The target is a protein from Streptosporangiaceae, annotated as containing a resolvase/invertase-type recombinase catalytic domain; the sequence used here may be just one domain of it. Its binding site is mostly helical, with adjoining loops, and the binder is a 79-residue minibinder that meets it with its second and third helices.

Target sequence: MITDDMLHTVLRRRAAGERVHDIRKDLIIPTGKRKGGNPSPASIYRALAGYEKSQAYPESAEAARAEFAELRLATG

Starting design: MKASNRRRLRSVKRKLKRLARRFRAGGDSATDEAIVSILEDAIDRLTIIEDEPDDAMSDDELEEILRDFEDFVRSFVNS

A model of the two together, with the target as the first chain:
Amino acid sequence: MITDDMLHTVLRRRAAGERVHDIRKDLIIPTGKRKGGNPSPASIYRALAGYEKSQAYPESAEAARAEFAELRLATG
Amino acid sequence: MKASNRRRLRSVKRKLKRLARRFRAGGDSATDEAIVSILEDAIDRLTIIEDEPDDAMSDDELEEILRDFEDFVRSFVNS
Repeated sequence: MITDDMLHTVLRRRAAGERVHDIRKDLIIPTGKRKGGNPSPASIYRALAGYEKSQAYPESAEAARAEFAELRLATG
Repeated sequence: MKASNRRRLRSVKRKLKRLARRFRAGGDSATDEAIVSILEDAIDRLTIIEDEPDDAMSDDELEEILRDFEDFVRSFVNS
């Protein structure tokens, strides 16, 4: 589970040239079953990719999420 | 590493490589370049895991990692 604070940390440190593999070791899951552990590399990669898509297509990203929510609620 | 898990790992790597090619071919925006960089990092990580199949990683740990990477690939299809 990648929090907003963890995402911002990853974004900042990657911009400074650090690798996800190294950054994840300093990230601590704040709640839940995995509390105190490090997030998996794949979850960080997914959060990074989602962030980059939202930056390029902010209105499309919001629209797609709203459409998915409406579709899931309207299925019946 | 089980043969089935090695095959899953290579399949995920192929899918990530295909995605990277599509983003590289589809645009020259900073966003597309950032996504390619992320995909290439993931590919490199999987390559390291593949090169050390009998290291301290159990089959259960490997399967969890593979599920996470498969979810990552799916995020590009379902997002």

At the outset, the binder lies along the target helix that carries Tyr45, Leu48, Ala49 and Glu52, and makes polar contacts with the target's Arg14, Ser40 and Lys53. Every structure and outcome here is computed, and none has been measured. Each candidate is made from, and compared with, the working design, meaning the best so far. Edits always name binder residues.

## Candidate 1: Ile35→Met

Ile35, on helix 2, rests against the target's Glu52. With methionine there, the candidate ranks about level, and the working design stays. Met35 also reaches the target's Ala49 and Lys53, but the binder's Asp41 loses its salt bridge to target Arg14, and its Phe76 leaves Lys53. The gains and losses may cancel.

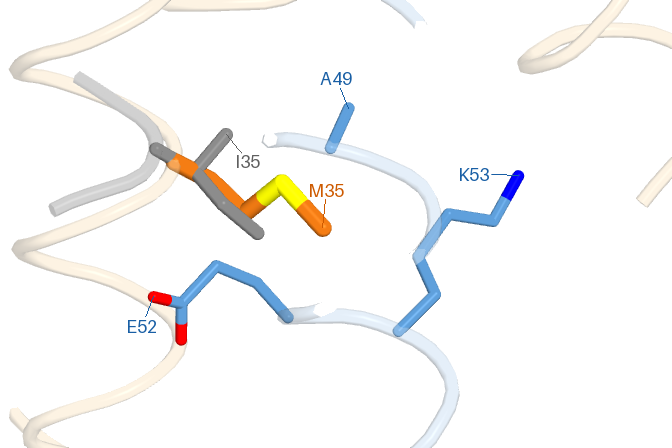
Ile35→Met beside Ala49, Glu52 and Lys53, with the old side chain gray, the new one orange and target residues blue. These views use one predicted model apiece and draw its polar contacts as dashes; only those that persist from model to model count as bonds in the text.

## Candidate 2: Asp41→Asn

Asp41, on helix 2, forms a salt bridge with the target's Arg14 and lies against its Tyr45, to which it also makes a backbone hydrogen bond. The asparagine version ranks lower and has no reliable predicted pose. Since the two side chains are similar in shape, the carboxylate probably matters.

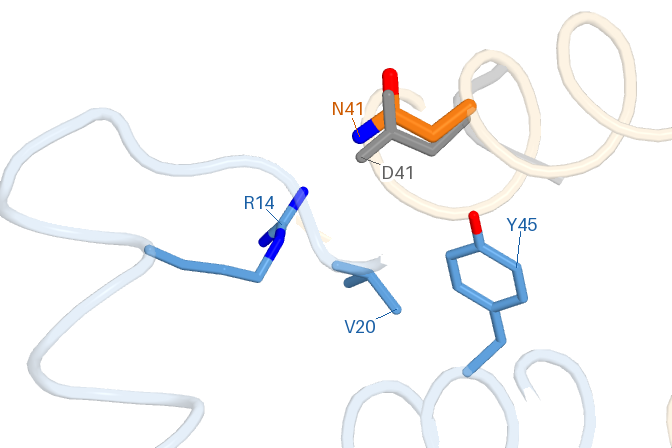
Asp41→Asn overlaid on the earlier pose, near target Arg14, Val20 and Tyr45.

## Candidate 3: Thr31→Ile and Phe69→Ile

Thr31, on helix 2, touches the target's Glu52 and Ala56, while Phe69, on helix 3, sits against its Ala42 and Tyr45. Making both isoleucine ranks lower. The prediction settles on no clear arrangement; losing the aromatic ring could be responsible, but the edits cannot be separated.

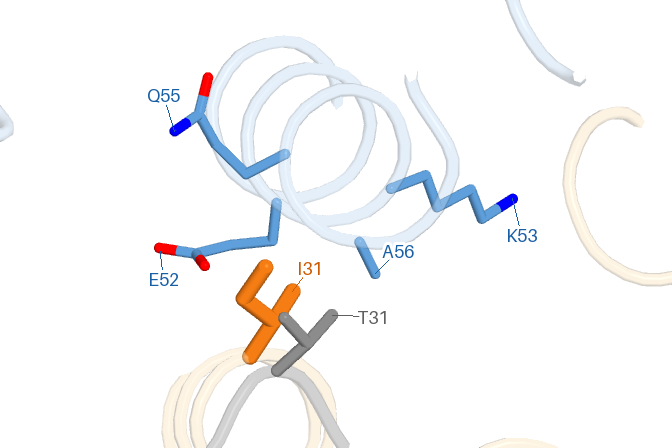
Thr31→Ile overlaid on the earlier pose, near target Glu52, Lys53 and Ala56.

## Candidate 4: Ala42→Phe

The binder's Ala42, on helix 2, sets its methyl group against the target's Tyr45. Phenylalanine here ranks lower, and the binder's placement becomes uncertain. The space beside the tyrosine is probably too tight for a ring.

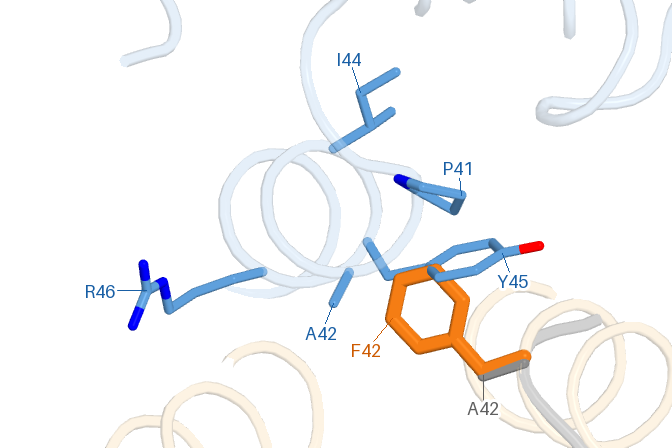
Ala42→Phe overlaid on the earlier pose, near target Pro41, Ala42 and Tyr45.

## Candidate 5: Ile65→Trp

Ile65, on helix 3, has no consistent contact with the target. With tryptophan, the candidate ranks far higher and becomes the working design. Trp65 lies against the target's Arg24 and Pro41. Proline rings and arginine side chains both pair well with an aromatic face, so the indole likely covers a surface that isoleucine cannot reach.

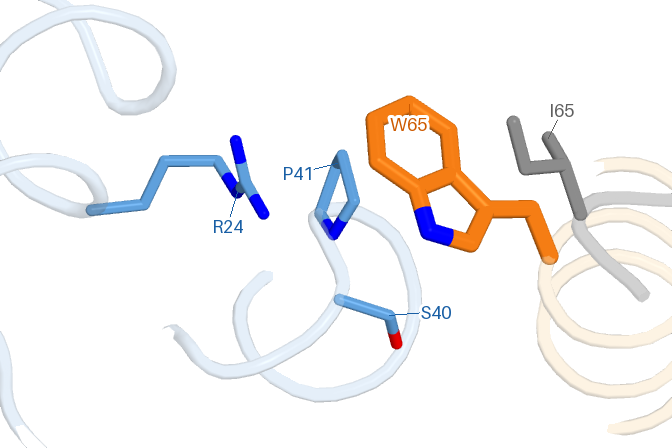
Ile65→Trp beside target Arg24, Ser40 and Pro41.

## Candidate 6: Thr31→Phe

Thr31 contacts the target's Glu52 and Ala56. Phenylalanine in its place ranks higher, and the edit is carried forward. Phe31 keeps those partners and adds the target's Lys53 and Tyr57, plausibly because the ring spans more of their nonpolar surface. Elsewhere, binder Ile35 picks up target Ala49 and binder Asp41 gains a hydrogen bond to target Tyr45, while binder Phe76 leaves Lys53.

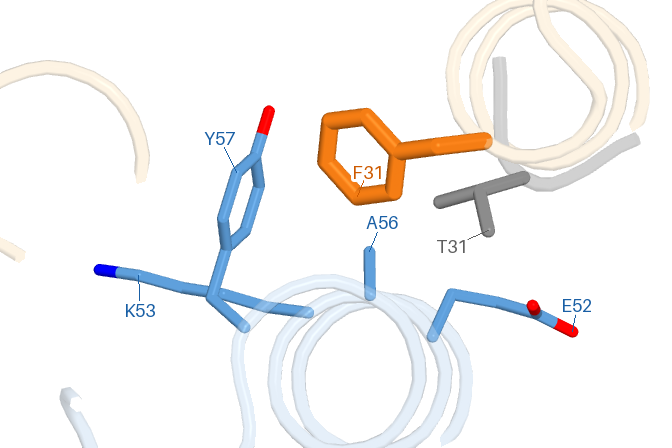
Thr31→Phe beside target Glu52, Lys53, Ala56 and Tyr57.

## Candidate 7: Ser75→Asp

Ser75, on helix 3, only grazes the target's Arg46. The aspartate candidate ranks far lower, even though Asp75 forms a salt bridge with that arginine. The contacts do not explain the drop, but they show that a new charge pair need not improve a design.

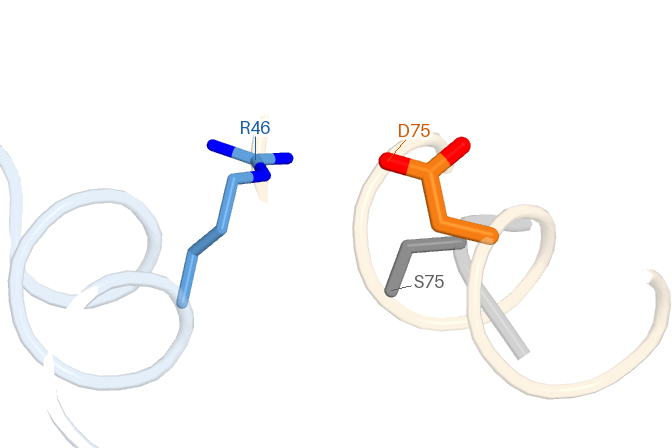
Ser75→Asp beside target Arg46, with the old binder overlaid on the new pose.

## Candidate 8: Asp41→Phe

In the working design, Asp41 nestles against the target's Tyr45 and hydrogen-bonds to it. Exchanging it for phenylalanine ranks far lower and leaves no dependable pose. The ring is bulkier and cannot make aspartate's side-chain hydrogen bonds. Together with the asparagine result, this suggests a preference for a compact acidic group.

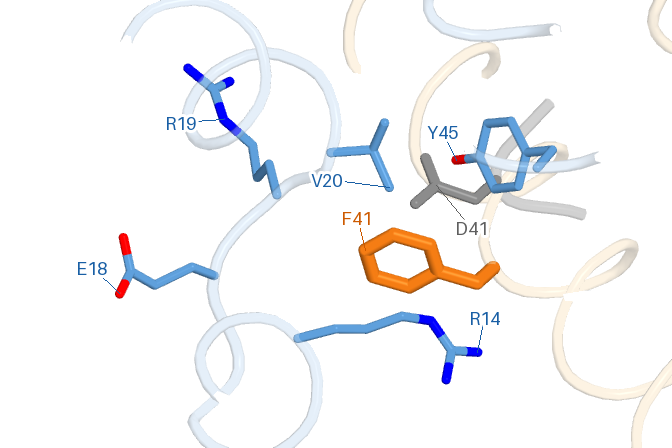
Asp41→Phe near target Arg14, Val20 and Tyr45.

## Candidate 9: Ile38→Thr

Ile38, on helix 2, sits among the target's Tyr45, Leu48 and Ala49. With threonine, the candidate ranks far lower and cannot be placed with confidence. Threonine is similarly branched but smaller and polar, so it probably underfills this hydrophobic patch and brings a hydroxyl into it.

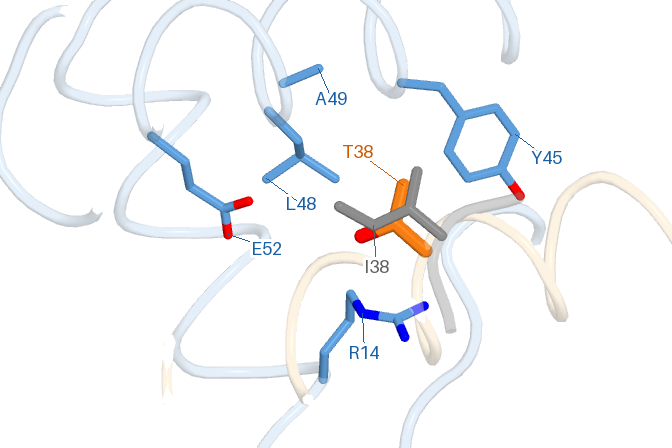
Ile38→Thr near target Tyr45, Leu48 and Ala49.

## Candidate 10: Asp68→Ile

Asp68, on helix 3, hydrogen-bonds to the target's Ser40, a loop residue. Isoleucine here ranks far lower, with no well-defined complex. A hydrocarbon side chain cannot accept that bond, which may be what holds this part of the binder in position.

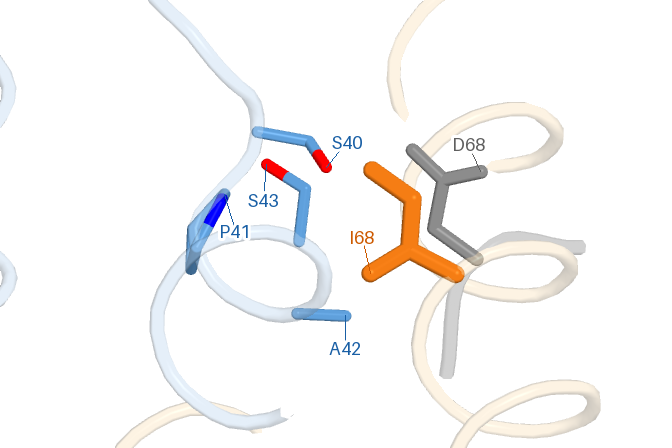
Asp68→Ile overlaid on the earlier pose, near target Ser40, Pro41 and Ser43.

## Candidate 11: Glu64→Trp and Arg67→Ser

Both positions lie on helix 3, where Glu64 forms a salt bridge with the target's Arg34 and Arg67 has no regular partner on the target. The pair ranks higher, and both edits enter the working design. Trp64 trades the salt bridge for packing against the target's loop residues Ile29, Arg34 and Ser40, while Ser67 makes no steady contact. The wider packing is a plausible reason, though neither edit is tested alone.

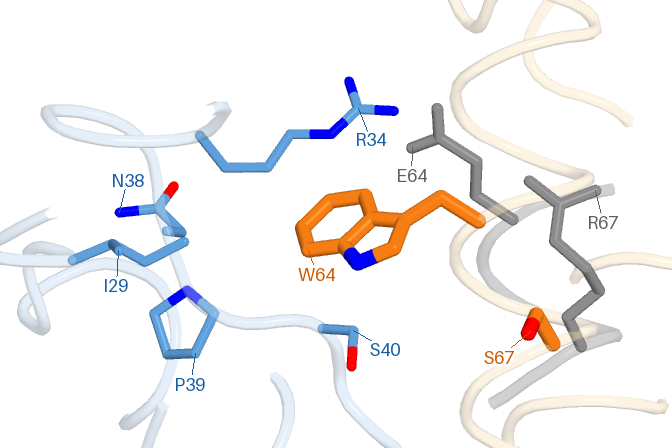
Glu64→Trp and Arg67→Ser, with target Ile29, Arg34 and Ser40.

## Candidate 12: Ile38→Tyr

Ile38 occupies the patch formed by the target's Tyr45, Leu48 and Ala49. Tyrosine ranks far lower, and no convincing pose emerges. With both a smaller and a larger polar replacement faring poorly, the patch seems to suit a nonpolar side chain of about isoleucine's size.

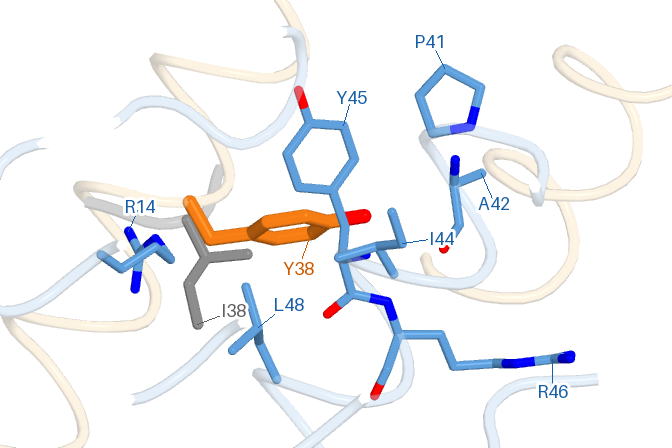
Ile38→Tyr overlaid on the earlier pose, near target Arg14, Tyr45 and Leu48.

## Candidate 13: Ile35→Val and Arg45→Ala

On helix 2, Ile35 touches the target's Ala49, and Arg45 hydrogen-bonds to the target's His21 while lying against it and Pro41. Shortening both ranks far lower. Val35 loses steady contact, and Ala45 only brushes the target's His21 and Tyr45. The binder's Asp41 gains links to target Arg14 and Val20, evidently too little to compensate. Lost reach is the likely cost, though either edit could be responsible.

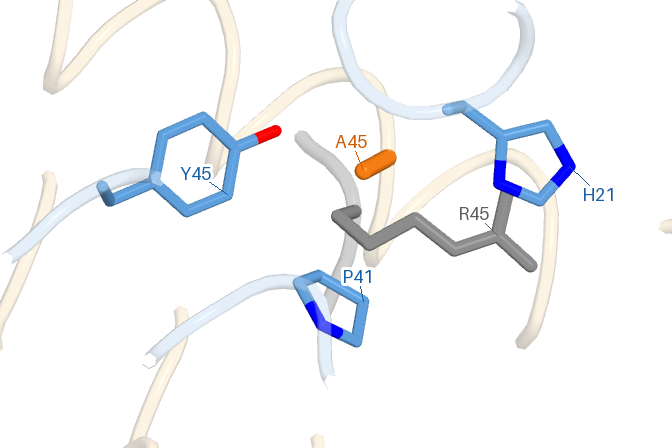
Arg45→Ala beside target His21, Pro41 and Tyr45.

## Candidate 14: Asp71→Thr and Phe76→Trp

These helix 3 residues sit at the margin, with Asp71 skimming the target's Arg46 and Phe76 its Ala49. The combination ranks far lower. Thr71 stays marginal and Trp76 settles against Ala49, but the binder's Phe31 loses target Tyr57. The larger ring might displace that end of the interface, although the share of each edit is unknown.

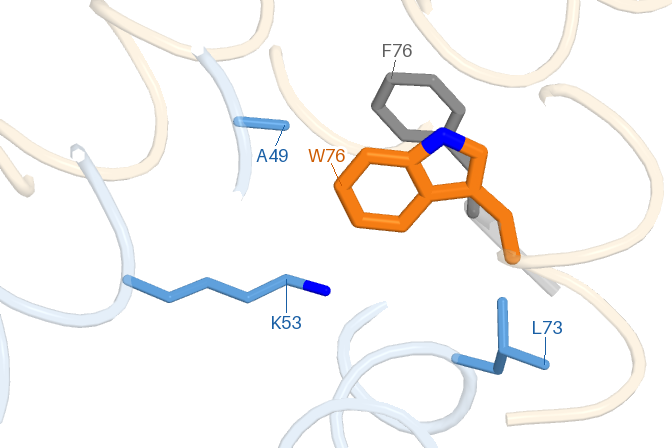
Phe76→Trp near target Ala49, Lys53 and Leu73.

## Candidate 15: Phe69→Tyr

Phe69 rests on the target's Ala42 and Tyr45. Adding a hydroxyl gives a candidate that ranks far lower. Tyr69 retains only Tyr45, and binder Trp65 loses target Ser40. The binder's Asp41 gives up its backbone hydrogen bond to Tyr45 and engages target Arg14 and Val20. The hydroxyl may fit poorly in this nonpolar spot and shift the binder.

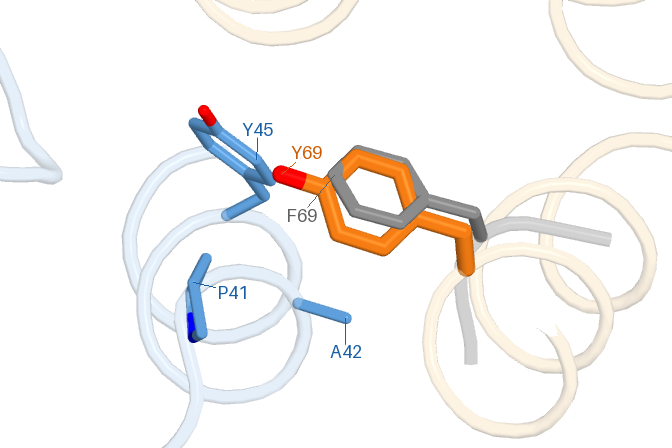
Phe69→Tyr beside target Pro41, Ala42 and Tyr45.

## Candidate 16: Trp65→Tyr

Trp65 now covers the target's Arg24, Ser40 and Pro41. With tyrosine, the candidate ranks far lower. Tyr65 hydrogen-bonds to Arg24 but loses the packing, and the binder's Trp64 and Asp68 stop packing against target Arg34 and Ser40, respectively. Binder Asp41 again shifts toward target Val20. The broad indole seems to supply coverage that neither tyrosine nor isoleucine can.

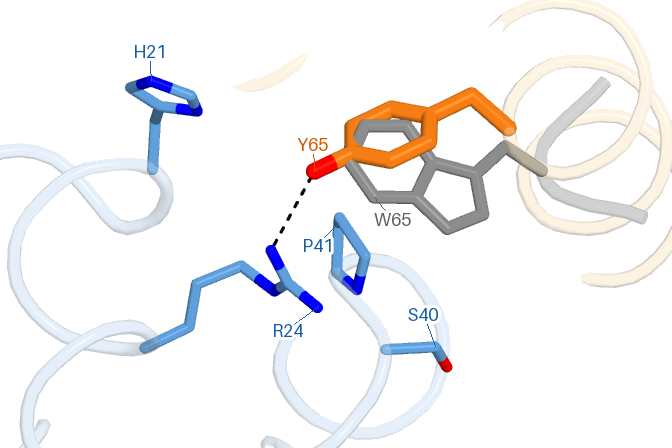
Trp65→Tyr beside target Arg24, Ser40 and Pro41.

## Candidate 17: Ala42→Ile

The binder's Ala42 abuts the target's Tyr45. Isoleucine here ranks far lower. Ile42 still touches the tyrosine, but binder Asp41 exchanges its hydrogen bonds to that residue for a salt bridge with target Arg14, and binder Asp68 shifts its packing from target Ser40 to target Ala42. As with phenylalanine, extra bulk probably disturbs a close fit.

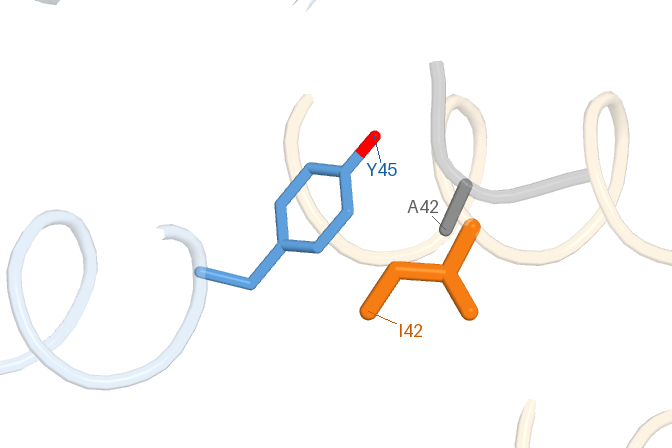
Ala42→Ile beside target Tyr45.

## Candidate 18: Phe69→Trp

Phe69 lies across the target's Ala42 and Tyr45. The tryptophan candidate ranks lower, though by less than the tyrosine one. Trp69 keeps both partners and adds the target's Pro41, while binder Asp41 loses a hydrogen bond to Tyr45 and pairs with target Arg14. The larger ring may preserve the local packing at some cost to its neighbors.

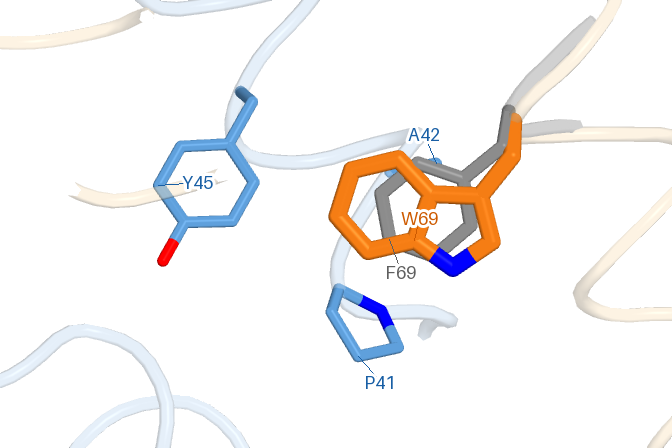
Phe69→Trp beside target Pro41, Ala42 and Tyr45.

## Candidate 19: Phe69→Leu and Asp71→Glu

Phe69 contacts the target's Ala42 and Tyr45, and Asp71 makes only glancing contact with its Arg46. Together these edits rank far lower. Leu69 keeps only Tyr45, and Glu71 remains peripheral. Binder Trp65 loses target Arg24 and Ser40, and binder Asp41 shifts toward target Arg14 and Val20. A poorer fit at position 69 would agree with the other edits there, but the glutamate may contribute too.

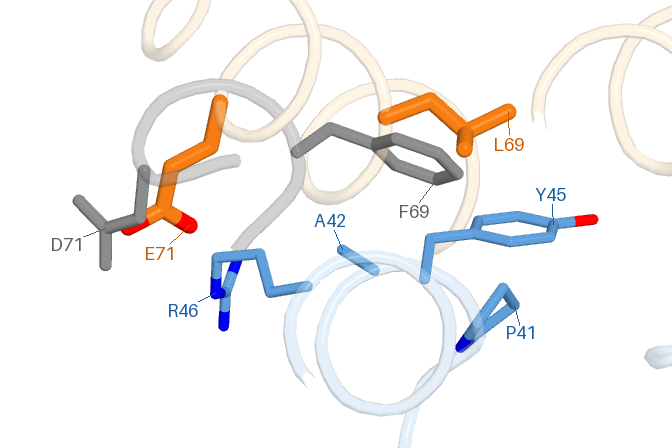
Phe69→Leu and Asp71→Glu, with target Ala42, Tyr45 and Arg46.

## What the target wants

The best design is candidate 11, which carries Thr31→Phe, Glu64→Trp, Ile65→Trp and Arg67→Ser. It ranks far higher than the start, and its interface is predicted with confidence.

Final design: MKASNRRRLRSVKRKLKRLARRFRAGGDSAFDEAIVSILEDAIDRLTIIEDEPDDAMSDDELEWWLSDFEDFVRSFVNS

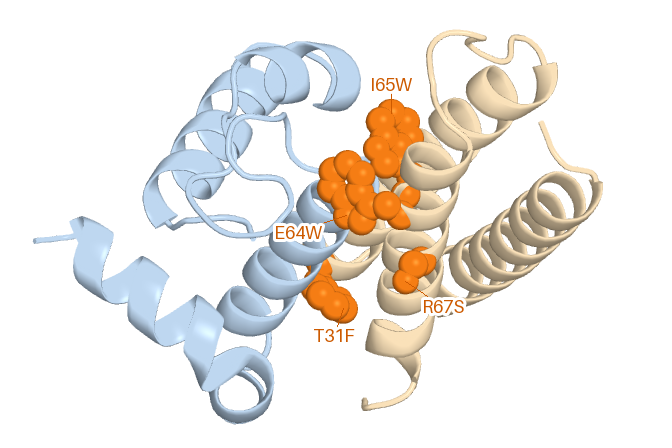
The whole final complex, with the target pale blue, the binder pale orange and side chains that differ from the start as orange spheres.

The predictions favor a close-fitting center around the target's Tyr45. On the binder, that means a medium-sized nonpolar isoleucine at 38, a small alanine at 42 and phenylalanine at 69. Phe72, never edited, also lies against the tyrosine. Aspartate is preferred at 41 and 68, hydrogen-bonding to target Tyr45 and Ser40, respectively. Ile35 and Arg45, which reach target Ala49 and His21, appear worth keeping, though they were shortened only together.

Around that center, the predictions favor large aromatic side chains: phenylalanine at 31 against the target's Lys53 and Tyr57, and tryptophan at 65 against its Arg24 and Pro41. Tryptophan at 64 reaches the target's Ile29 and Arg34, but is tested only alongside Ser67.

They disfavor added bulk at 38, 41 and 42, hydroxyl-bearing replacements at 38, 65 and 69, removal of the acid at 41 or 68, and aspartate at 75. Several lower-ranking candidates gain a salt bridge to the target's Arg14 or Arg46, so the predictions give no support for pursuing charge pairs at the expense of the fit around Tyr45.